Fitting an antibody to a mixed charged and greasy surface on a DUF1971 domain protein

The target was a DUF1971 domain-containing protein from Sphingomonadales, and the binder was an antibody Fv, a heavy and a light variable domain. The chosen site posed a mixed chemical problem. One part was a loop crowded with charged side chains, mostly positive with an acid among them, and such groups want partners of opposite charge or good hydrogen bonds. Beside it lay greasy and small residues, which reward close nonpolar packing and offer few side-chain handles, so a binder there had to bond to the target's backbone as well. A side chain that suits one part can be wasted on the other.

Target sequence: MSDPAALPASAAPYRKIGPFDATTLPSGLRAEHRLKEDVWGKLELLEGSVDFVWDDGRTANRHRLTTGNIQWVTPTTPHHLEVSAPFRLTIEFWK

Starting design, heavy then light chain: VH: DVKLQESGGGLVQPGGSLKLSCAASGFTFSDYYMSWVRQTPEKRLEWVAYIVASGKRTYYPDTVKGRFTISRDNAKNTLYLQMNSLKEDTAMYYCARVDSSSDGVGVFDVWGAGTTVTVSS VL: DIQMTQSPSSLSASLGGKVTITCKASQDILGFLAWYQHKPGKGPRLLIHYADILEPGIPSRFSGSGSGRDYSFSISNLEPEDIATYYCLQVYNGYTFGGGTKLEIK

In silico complex, binder last:
């Protein structure tokens, strides 16, 4: 279970998108991208698996997400997804 | 002021090559993903290339994949487009800054005024 | 590939009036759509992202709406500076612009 790093106590969810699978996931959210300043993402794996990859140069940057896993995405931090198996996931944005 | 200025356009023969440049100022260039977008003589806008801030990843539509290469020099605040094997590529070429929206999907938020490429047959 | 059909291709309207431009996607794009203004000699200007979110500094007389495949863009209280060509852009899968709408003030 990942912790919501640096999420302000005053932050609240404002948008939820999905569920997505490999054919419906927007290409911009799979490709390397980053959120705006002051925006957090909450990625939840509903079924299957996907690899989440940090692109900010950190060590141990790759995480396999499986059913029930939640990955928080911090503002401005580059990342991408790698798809090798069926999945269903949702993304929720907080600010 | 945020500014993008394209250069390097001109007249080329079919099968030829041309390299475009885009000078960026007024913002931290290395923090932003960048793109090239072109406008055809028919006034259609077409996305051409996209590069992440580090320069490590690039993306292209099938129409130019293998012929065009987007690159950047973050020390010089400059974006490039190498165009090879030119054919149906006559257009005004725009440099564009990519910013994420609040949903993380990139949009082109700042554009230059463009540089014209003409491929004569 | 996702196709974007933008209507009308040209439009003439009176100062102070209201116009509406539409874009239809070949598939559901989940609101992942932007609107641009383009004037001769300049680069396009981003007006709206995610179908209905106005960019900072854009007047509230510009608006967007829609969902699924069907999206609309409106300008109310038309002013002379609104003479331009307007484009939608889907950003769901790659990038596809609509064909544009040339707005003239009569």

Residues are numbered sequentially along each chain shown. In the starting design, the heavy chain covered the charged loop (target E32 to K36), with Y33, V52, R57 and Y59 gathered around E32. The light chain sat over target F20 to S27, and the heavy chain's third loop ran between the two areas. Everything below, structures and outcomes alike, was computed from predicted models of the interface; nothing was measured. Each round made two replacements together in the best design so far, called the reference, so an outcome belongs to the pair unless another round separates them.

The first round changed R to P at heavy position 57 and Y to T at light position 50. Heavy R57 packed on target E32 and formed salt bridges with target E32 and D55, while light Y50 packed on target R15. The pair is predicted to be strongly harmful, and the starting design stayed the reference. Neither new residue was placed with confidence in the model, so its contacts cannot be read. A likely factor is that proline has no charge with which to answer the two acids.

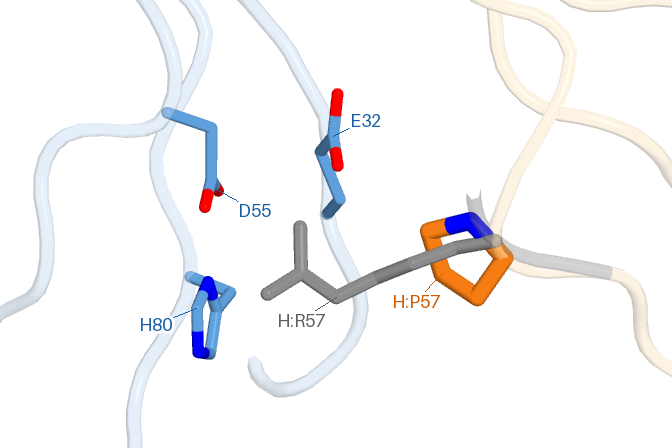
Heavy R57P near target E32, D55 and H80, with the old side chain in gray, the new one in orange and the target's residues in blue. Only one of the repeated predictions is pictured each time, with dashes for its possible hydrogen bonds; only those that persist from model to model count as bonds in the text.

The next round changed S to P at heavy position 100 and N to Q at light position 93. The side chain of heavy S100 hydrogen-bonded to the backbone of target R34, and its backbone bonded to target K36. Light N93 made only slight contact with target S27. This pair is predicted to be strongly helpful, and it became the reference. Heavy P100 kept the backbone bond to K36 and packed on target R34 and K36, while light Q93 gained a hydrogen bond to the backbone of target L25. Heavy V105 lost its packing on target L29. Glutamine's longer side chain probably helped it reach L25, but the two replacements cannot be credited separately.

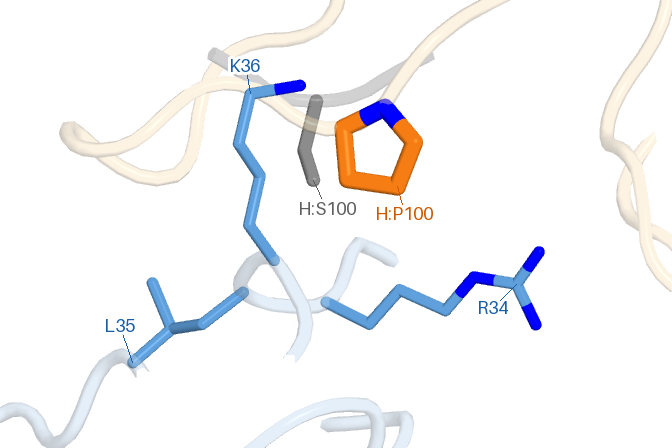
Heavy S100P beside target R34, L35 and K36.

Then came S to D at heavy position 101 and V to I at heavy position 105. Heavy S101 brushed target R34, L35 and K36, and heavy V105 lightly touched target P26 and G28. The computed outcome was helpful, and both replacements were carried forward. Heavy I105 now packed on target P26, G28 and L29, whereas heavy D101 made only a light contact with K36, and neighboring S102 lost a backbone bond to target Y14. The larger nonpolar side chain plausibly filled the greasy patch better, though D101 may also have contributed.

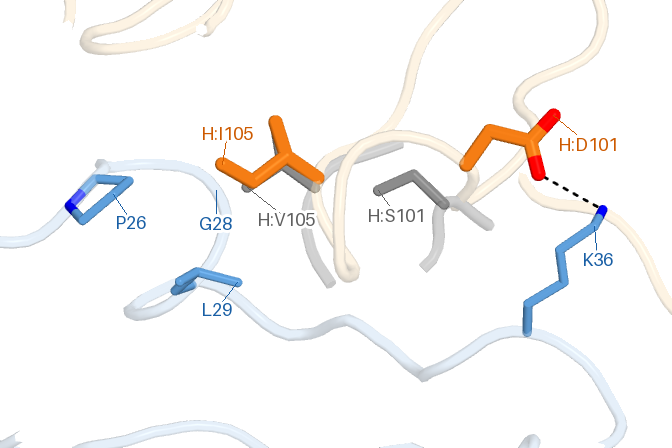
Heavy V105I and S101D, with target P26, G28, L29 and K36.

The following round tried Y to L at heavy position 59 and Y to F at light position 50. Heavy Y59 packed on target A31, and its side chain hydrogen-bonded to the backbone of target E32; light Y50 packed on target R15. Together they are predicted to be strongly harmful, so the reference was kept. Light F50 still packed on R15, but heavy L59 held no steady contact with the target, and heavy I105 lost its packing on L29. Leucine cannot form a side-chain hydrogen bond, which probably mattered, though the round does not isolate it.

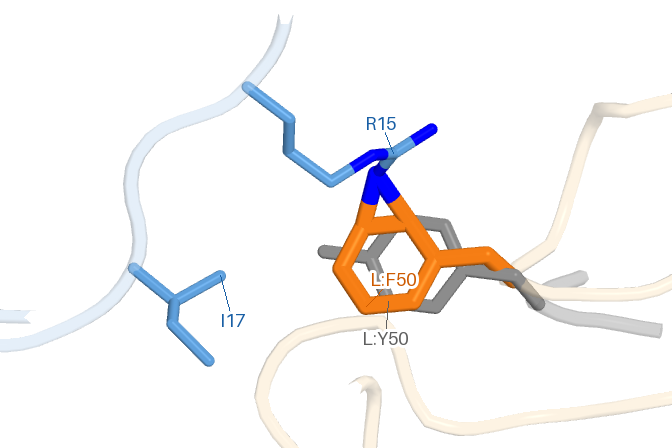
Light Y50F near target R15 and I17.

Two light-chain aromatics were replaced next: F to E at position 32 and Y to S at position 92. Light F32 packed on target P26. Light Y92 packed on target T24 and P26, hydrogen-bonded through its side chain to the backbone of T24, and shared backbone bonds with target S27. The prediction was strongly harmful, and the reference stood. Light S92 kept only the backbone bonding to S27, and light E32 just grazed target I17 and P26. The likely cost was aromatic surface over the proline, with a charge put in its place.

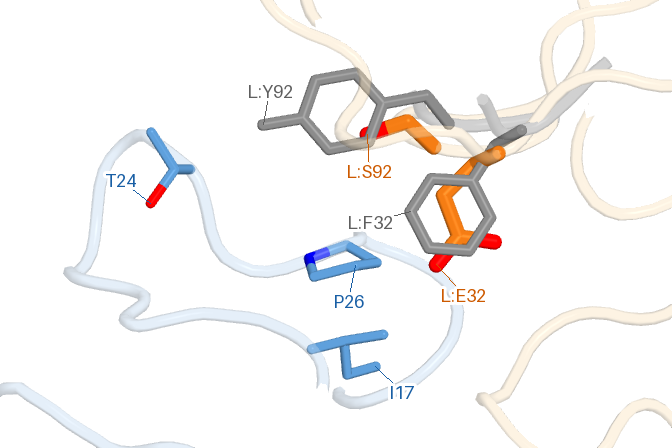
Light Y92S and F32E around target I17, T24 and P26.

Another round paired D to Y at heavy position 103 with Q to N at light position 93. Heavy D103 formed a salt bridge with target R15 and packed on target F93, and light Q93 held its bond to the backbone of L25. The pair is predicted to be harmless, with no real gain, so it was not adopted. Heavy Y103 packed on target R15, I17 and F93, but light N93 fell back to a slight touch on S27, and light Y50 lost its packing on R15. Perhaps the added aromatic packing offset the lost charge pairing and hydrogen bond.

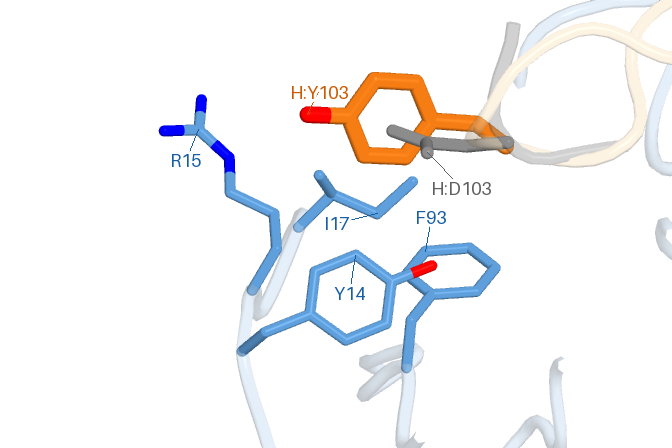
Heavy D103Y among target Y14, R15, I17 and F93.

The same light-chain change, Q to N at position 93, was then combined with I to F at heavy position 105. Light Q93 bonded to the backbone of L25, and heavy I105 packed on target P26, G28 and L29. This combination is predicted to be strongly harmful and was dropped. Heavy F105 packed on G28 and A31 instead, losing P26 and L29, while light N93 bonded to and packed on S27. Since Q93N had been harmless alongside a different partner, suspicion falls on I105F; phenylalanine may be too bulky for this spot.

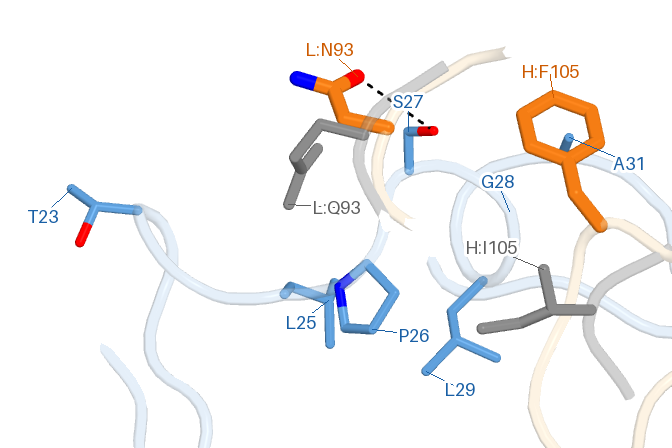
Heavy I105F and light Q93N, with target T23, L25, P26, S27, G28, L29 and A31.

Next, D became Y at heavy position 99 and Y became H at light position 92. Heavy D99 formed a salt bridge with target K36, and light Y92 had the T24, P26 and S27 contacts described earlier. The pair is predicted to be harmless, and the reference did not change. Light H92 reproduced all of those contacts, as another aromatic ring able to hydrogen-bond might. Heavy Y99 exchanged the salt bridge for packing on K36; elsewhere, light F32 gained packing on F20 and heavy I105 lost L29.

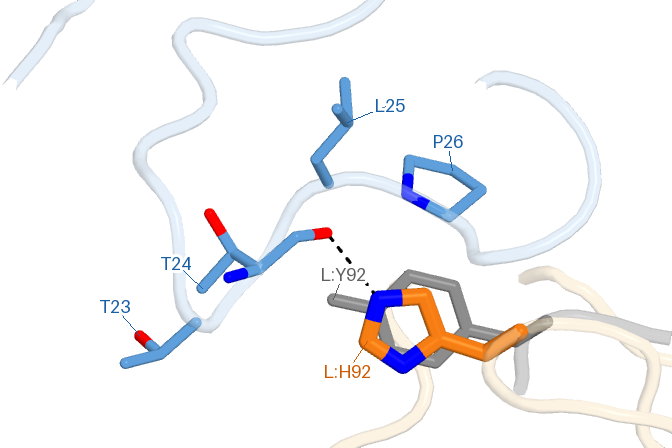
Light Y92H beside target T23, T24, L25 and P26.

The heavy chain's third loop was then altered at adjacent positions, S to D at 102 and D to F at 103. Heavy S102 had no steady contact with the target, and heavy D103 had its salt bridge with R15 and its packing on F93. The outcome is predicted to be helpful, and the pair entered the reference. Heavy F103 packed on target R15, I17 and F93, and heavy D102 lightly touched target Y14, K36 and F93. A nonpolar ring plausibly suits I17 and F93 better than an acid does, but D102 could share the credit.

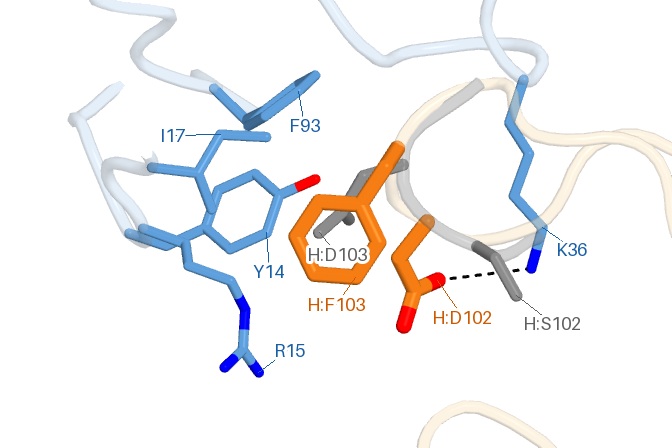
Heavy D103F and S102D near target Y14, R15, I17, K36 and F93.

Y to L at heavy position 33 was tried with P to Q at heavy position 100. Heavy Y33 hydrogen-bonded to target E32 and packed on target H33 and R34, and heavy P100 packed on R34 and K36. The computed verdict was harmful, leaving the reference in place. Heavy L33 only grazed E32. Heavy Q100 kept R34 and made a backbone bond to K36, and heavy D102 gained a salt bridge with target K95. Heavy R57 lost its packing on E32, and heavy Y59 its bond there. Leucine's inability to hydrogen-bond to E32 is a plausible cause, though Q100 cannot be cleared.

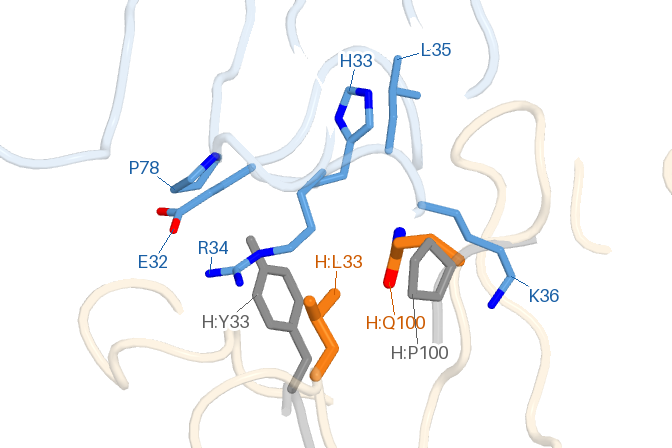
Heavy P100Q and Y33L, with target E32, H33, R34, L35, K36 and P78.

The next pair was F to L at heavy position 103 and L to G at light position 30. Heavy F103 packed on R15, I17 and F93, while light L30 merely brushed target F20. The change is predicted to be harmless and was not taken up. Heavy L103 still packed on R15 and F93 but not I17, and light G30 had no steady contact. Leucine is also nonpolar, which may be why it served about as well. Several heavy-chain contacts shifted too, including a new salt bridge from D99 to R34.

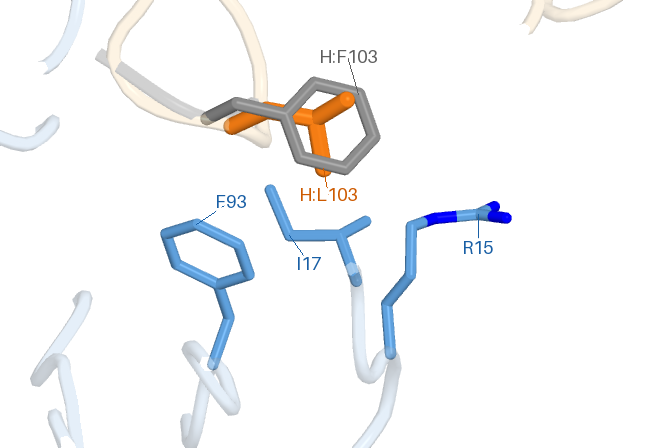
Heavy F103L against target R15, I17 and F93.

Heavy position 33 was revisited with Y to I, alongside L to M at light position 30. Heavy Y33 again contributed its bond to E32 and its packing on H33 and R34; light L30 touched F20 only slightly. This is predicted to be harmful, so the reference held. Light M30 packed on F20, yet heavy I33 barely reached E32 and H33, and heavy R57 and Y59 again lost contacts with E32. Isoleucine, like leucine, lacks a polar group for E32, the probable weakness.

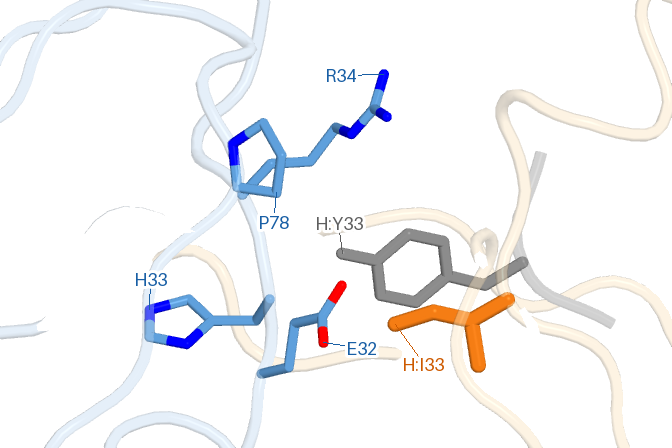
Heavy Y33I near target E32, H33, R34 and P78.

A further round placed arginine at two heavy positions, Y to R at 33 and I to R at 105. Heavy Y33 had the same E32, H33 and R34 contacts, and heavy I105 packed on P26 and L29. The prediction was harmful, and neither was kept. Heavy R33 packed only on H33, and heavy R105 only on L29. Heavy D31 gained a salt bridge with R34, but heavy R57 lost its salt bridges with both E32 and D55. Adding positive charge near target R34 and beside greasy residues is a reasonable explanation.

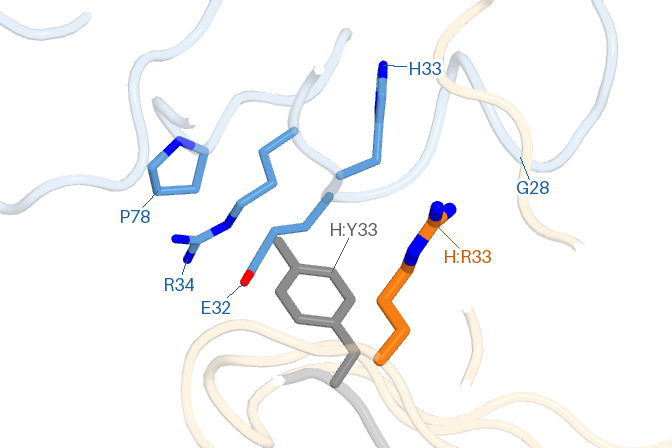
Heavy Y33R with target G28, E32, H33, R34 and P78.

D to E at heavy position 101 was joined by I to V at heavy position 105. Heavy D101 lightly touched K36, and heavy I105 packed on P26 and L29. The pair is predicted to be strongly harmful and was set aside. Heavy E101 touched K36 much as before, while heavy V105 lost steady contact with the target and heavy F103 lost I17. Valine's smaller side chain may leave the patch underfilled, although the glutamate was not tested alone.

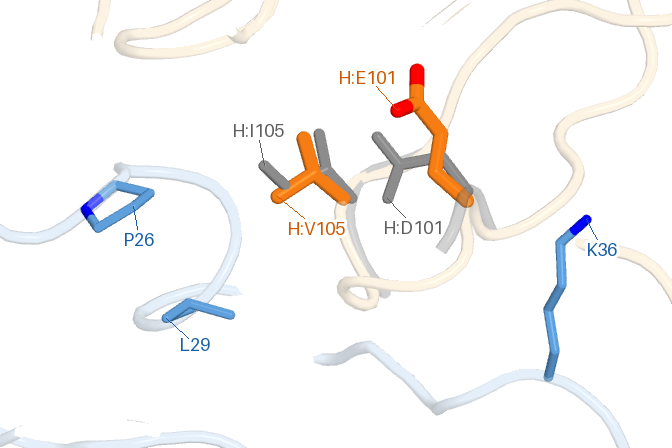
Heavy I105V and D101E, with target P26, L29 and K36.

Two other heavy positions followed, D to W at 31 and V to R at 52. The backbone of heavy D31 hydrogen-bonded to R34, and heavy V52 packed on E32. The result is predicted to be harmful, and the reference remained. Heavy W31 kept the backbone bond, and heavy R52 bonded to the backbone of E32. Around them, however, heavy Y33 lost R34, R57 lost its packing on E32, and Y59 lost A31. Bulky side chains may have disturbed these neighbors; which replacement did so is unclear.

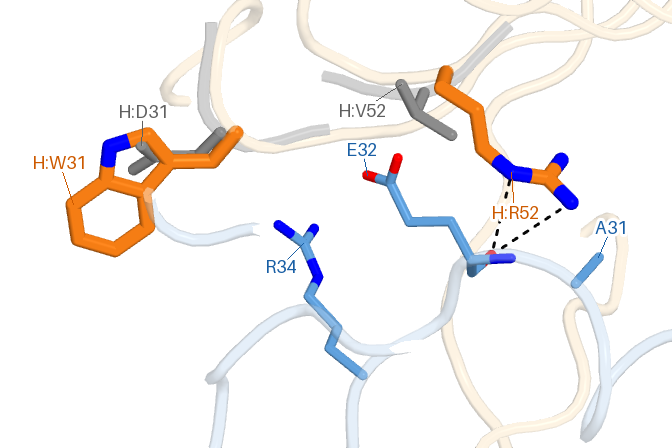
Heavy V52R and D31W around target A31, E32 and R34.

The last round changed D to Q at heavy position 31 and L to A at light position 30. Heavy D31 used its backbone to bond to R34, and light L30 only brushed F20. The pair is predicted to be harmless, and it was not adopted. Heavy Q31 preserved the backbone bond, and light A30 had no steady contact. Little was lost, probably because neither original side chain was doing much at the interface.

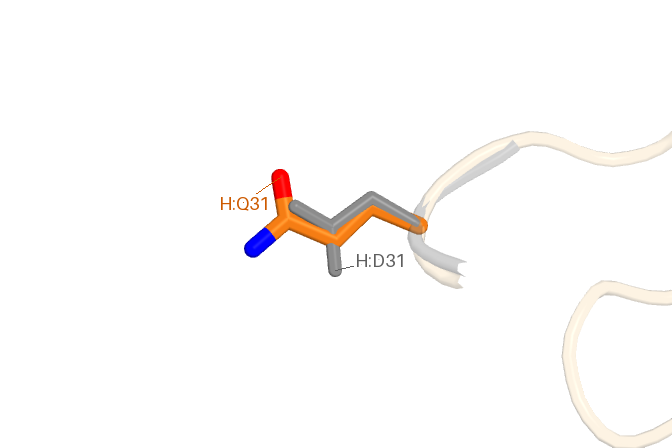
Heavy D31Q, where no target residue is close enough to be drawn.

The best design overall was therefore the reference set when heavy S102D and D103F were added. Relative to the start it carries S100P, S101D, S102D, D103F and V105I in the heavy chain and N93Q in the light chain, and its predicted improvement is large.

Final design, heavy then light chain: VH: DVKLQESGGGLVQPGGSLKLSCAASGFTFSDYYMSWVRQTPEKRLEWVAYIVASGKRTYYPDTVKGRFTISRDNAKNTLYLQMNSLKEDTAMYYCARVDPDDFGIGVFDVWGAGTTVTVSS VL: DIQMTQSPSSLSASLGGKVTITCKASQDILGFLAWYQHKPGKGPRLLIHYADILEPGIPSRFSGSGSGRDYSFSISNLEPEDIATYYCLQVYQGYTFGGGTKLEIK

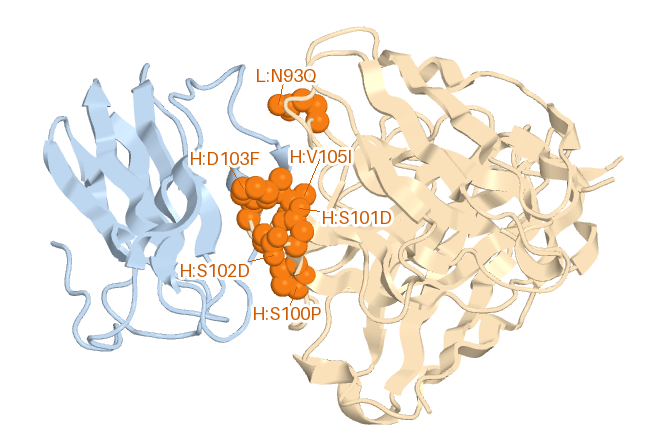
The whole final complex, with the target in pale blue, the binder in pale orange and the side chains that differ from the start as orange spheres.

What does this target want from a binder? Around E32, the predictions favor tyrosine at heavy position 33, where leucine, isoleucine and arginine all came out harmful, each with a partner. They also favor keeping Y59 for its polar bond and R57 for its charge, though each was tested only in a pair. Over P26 and L29, heavy position 105 seems to want a mid-sized nonpolar side chain: isoleucine did best, while valine, phenylalanine and arginine lost contacts there. Near I17 and F93, heavy position 103 favors a nonpolar side chain, with phenylalanine in the best design and leucine about as good. Proline at heavy position 100 suits the R34 and K36 surface in the predictions, though its own share is unproven.

On the light chain, the predictions favor an aromatic that can hydrogen-bond at position 92, tyrosine or histidine, and probably an aromatic at 32. Glutamine at 93 reaches the backbone of L25, but asparagine was tolerated in one pairing. Light position 30 and the side chain at heavy position 31 look more forgiving, although tryptophan at 31 was part of a harmful pair. The main things to avoid are removing polar or charged partners from E32, and placing charge or poorly fitting bulk against the greasy patch.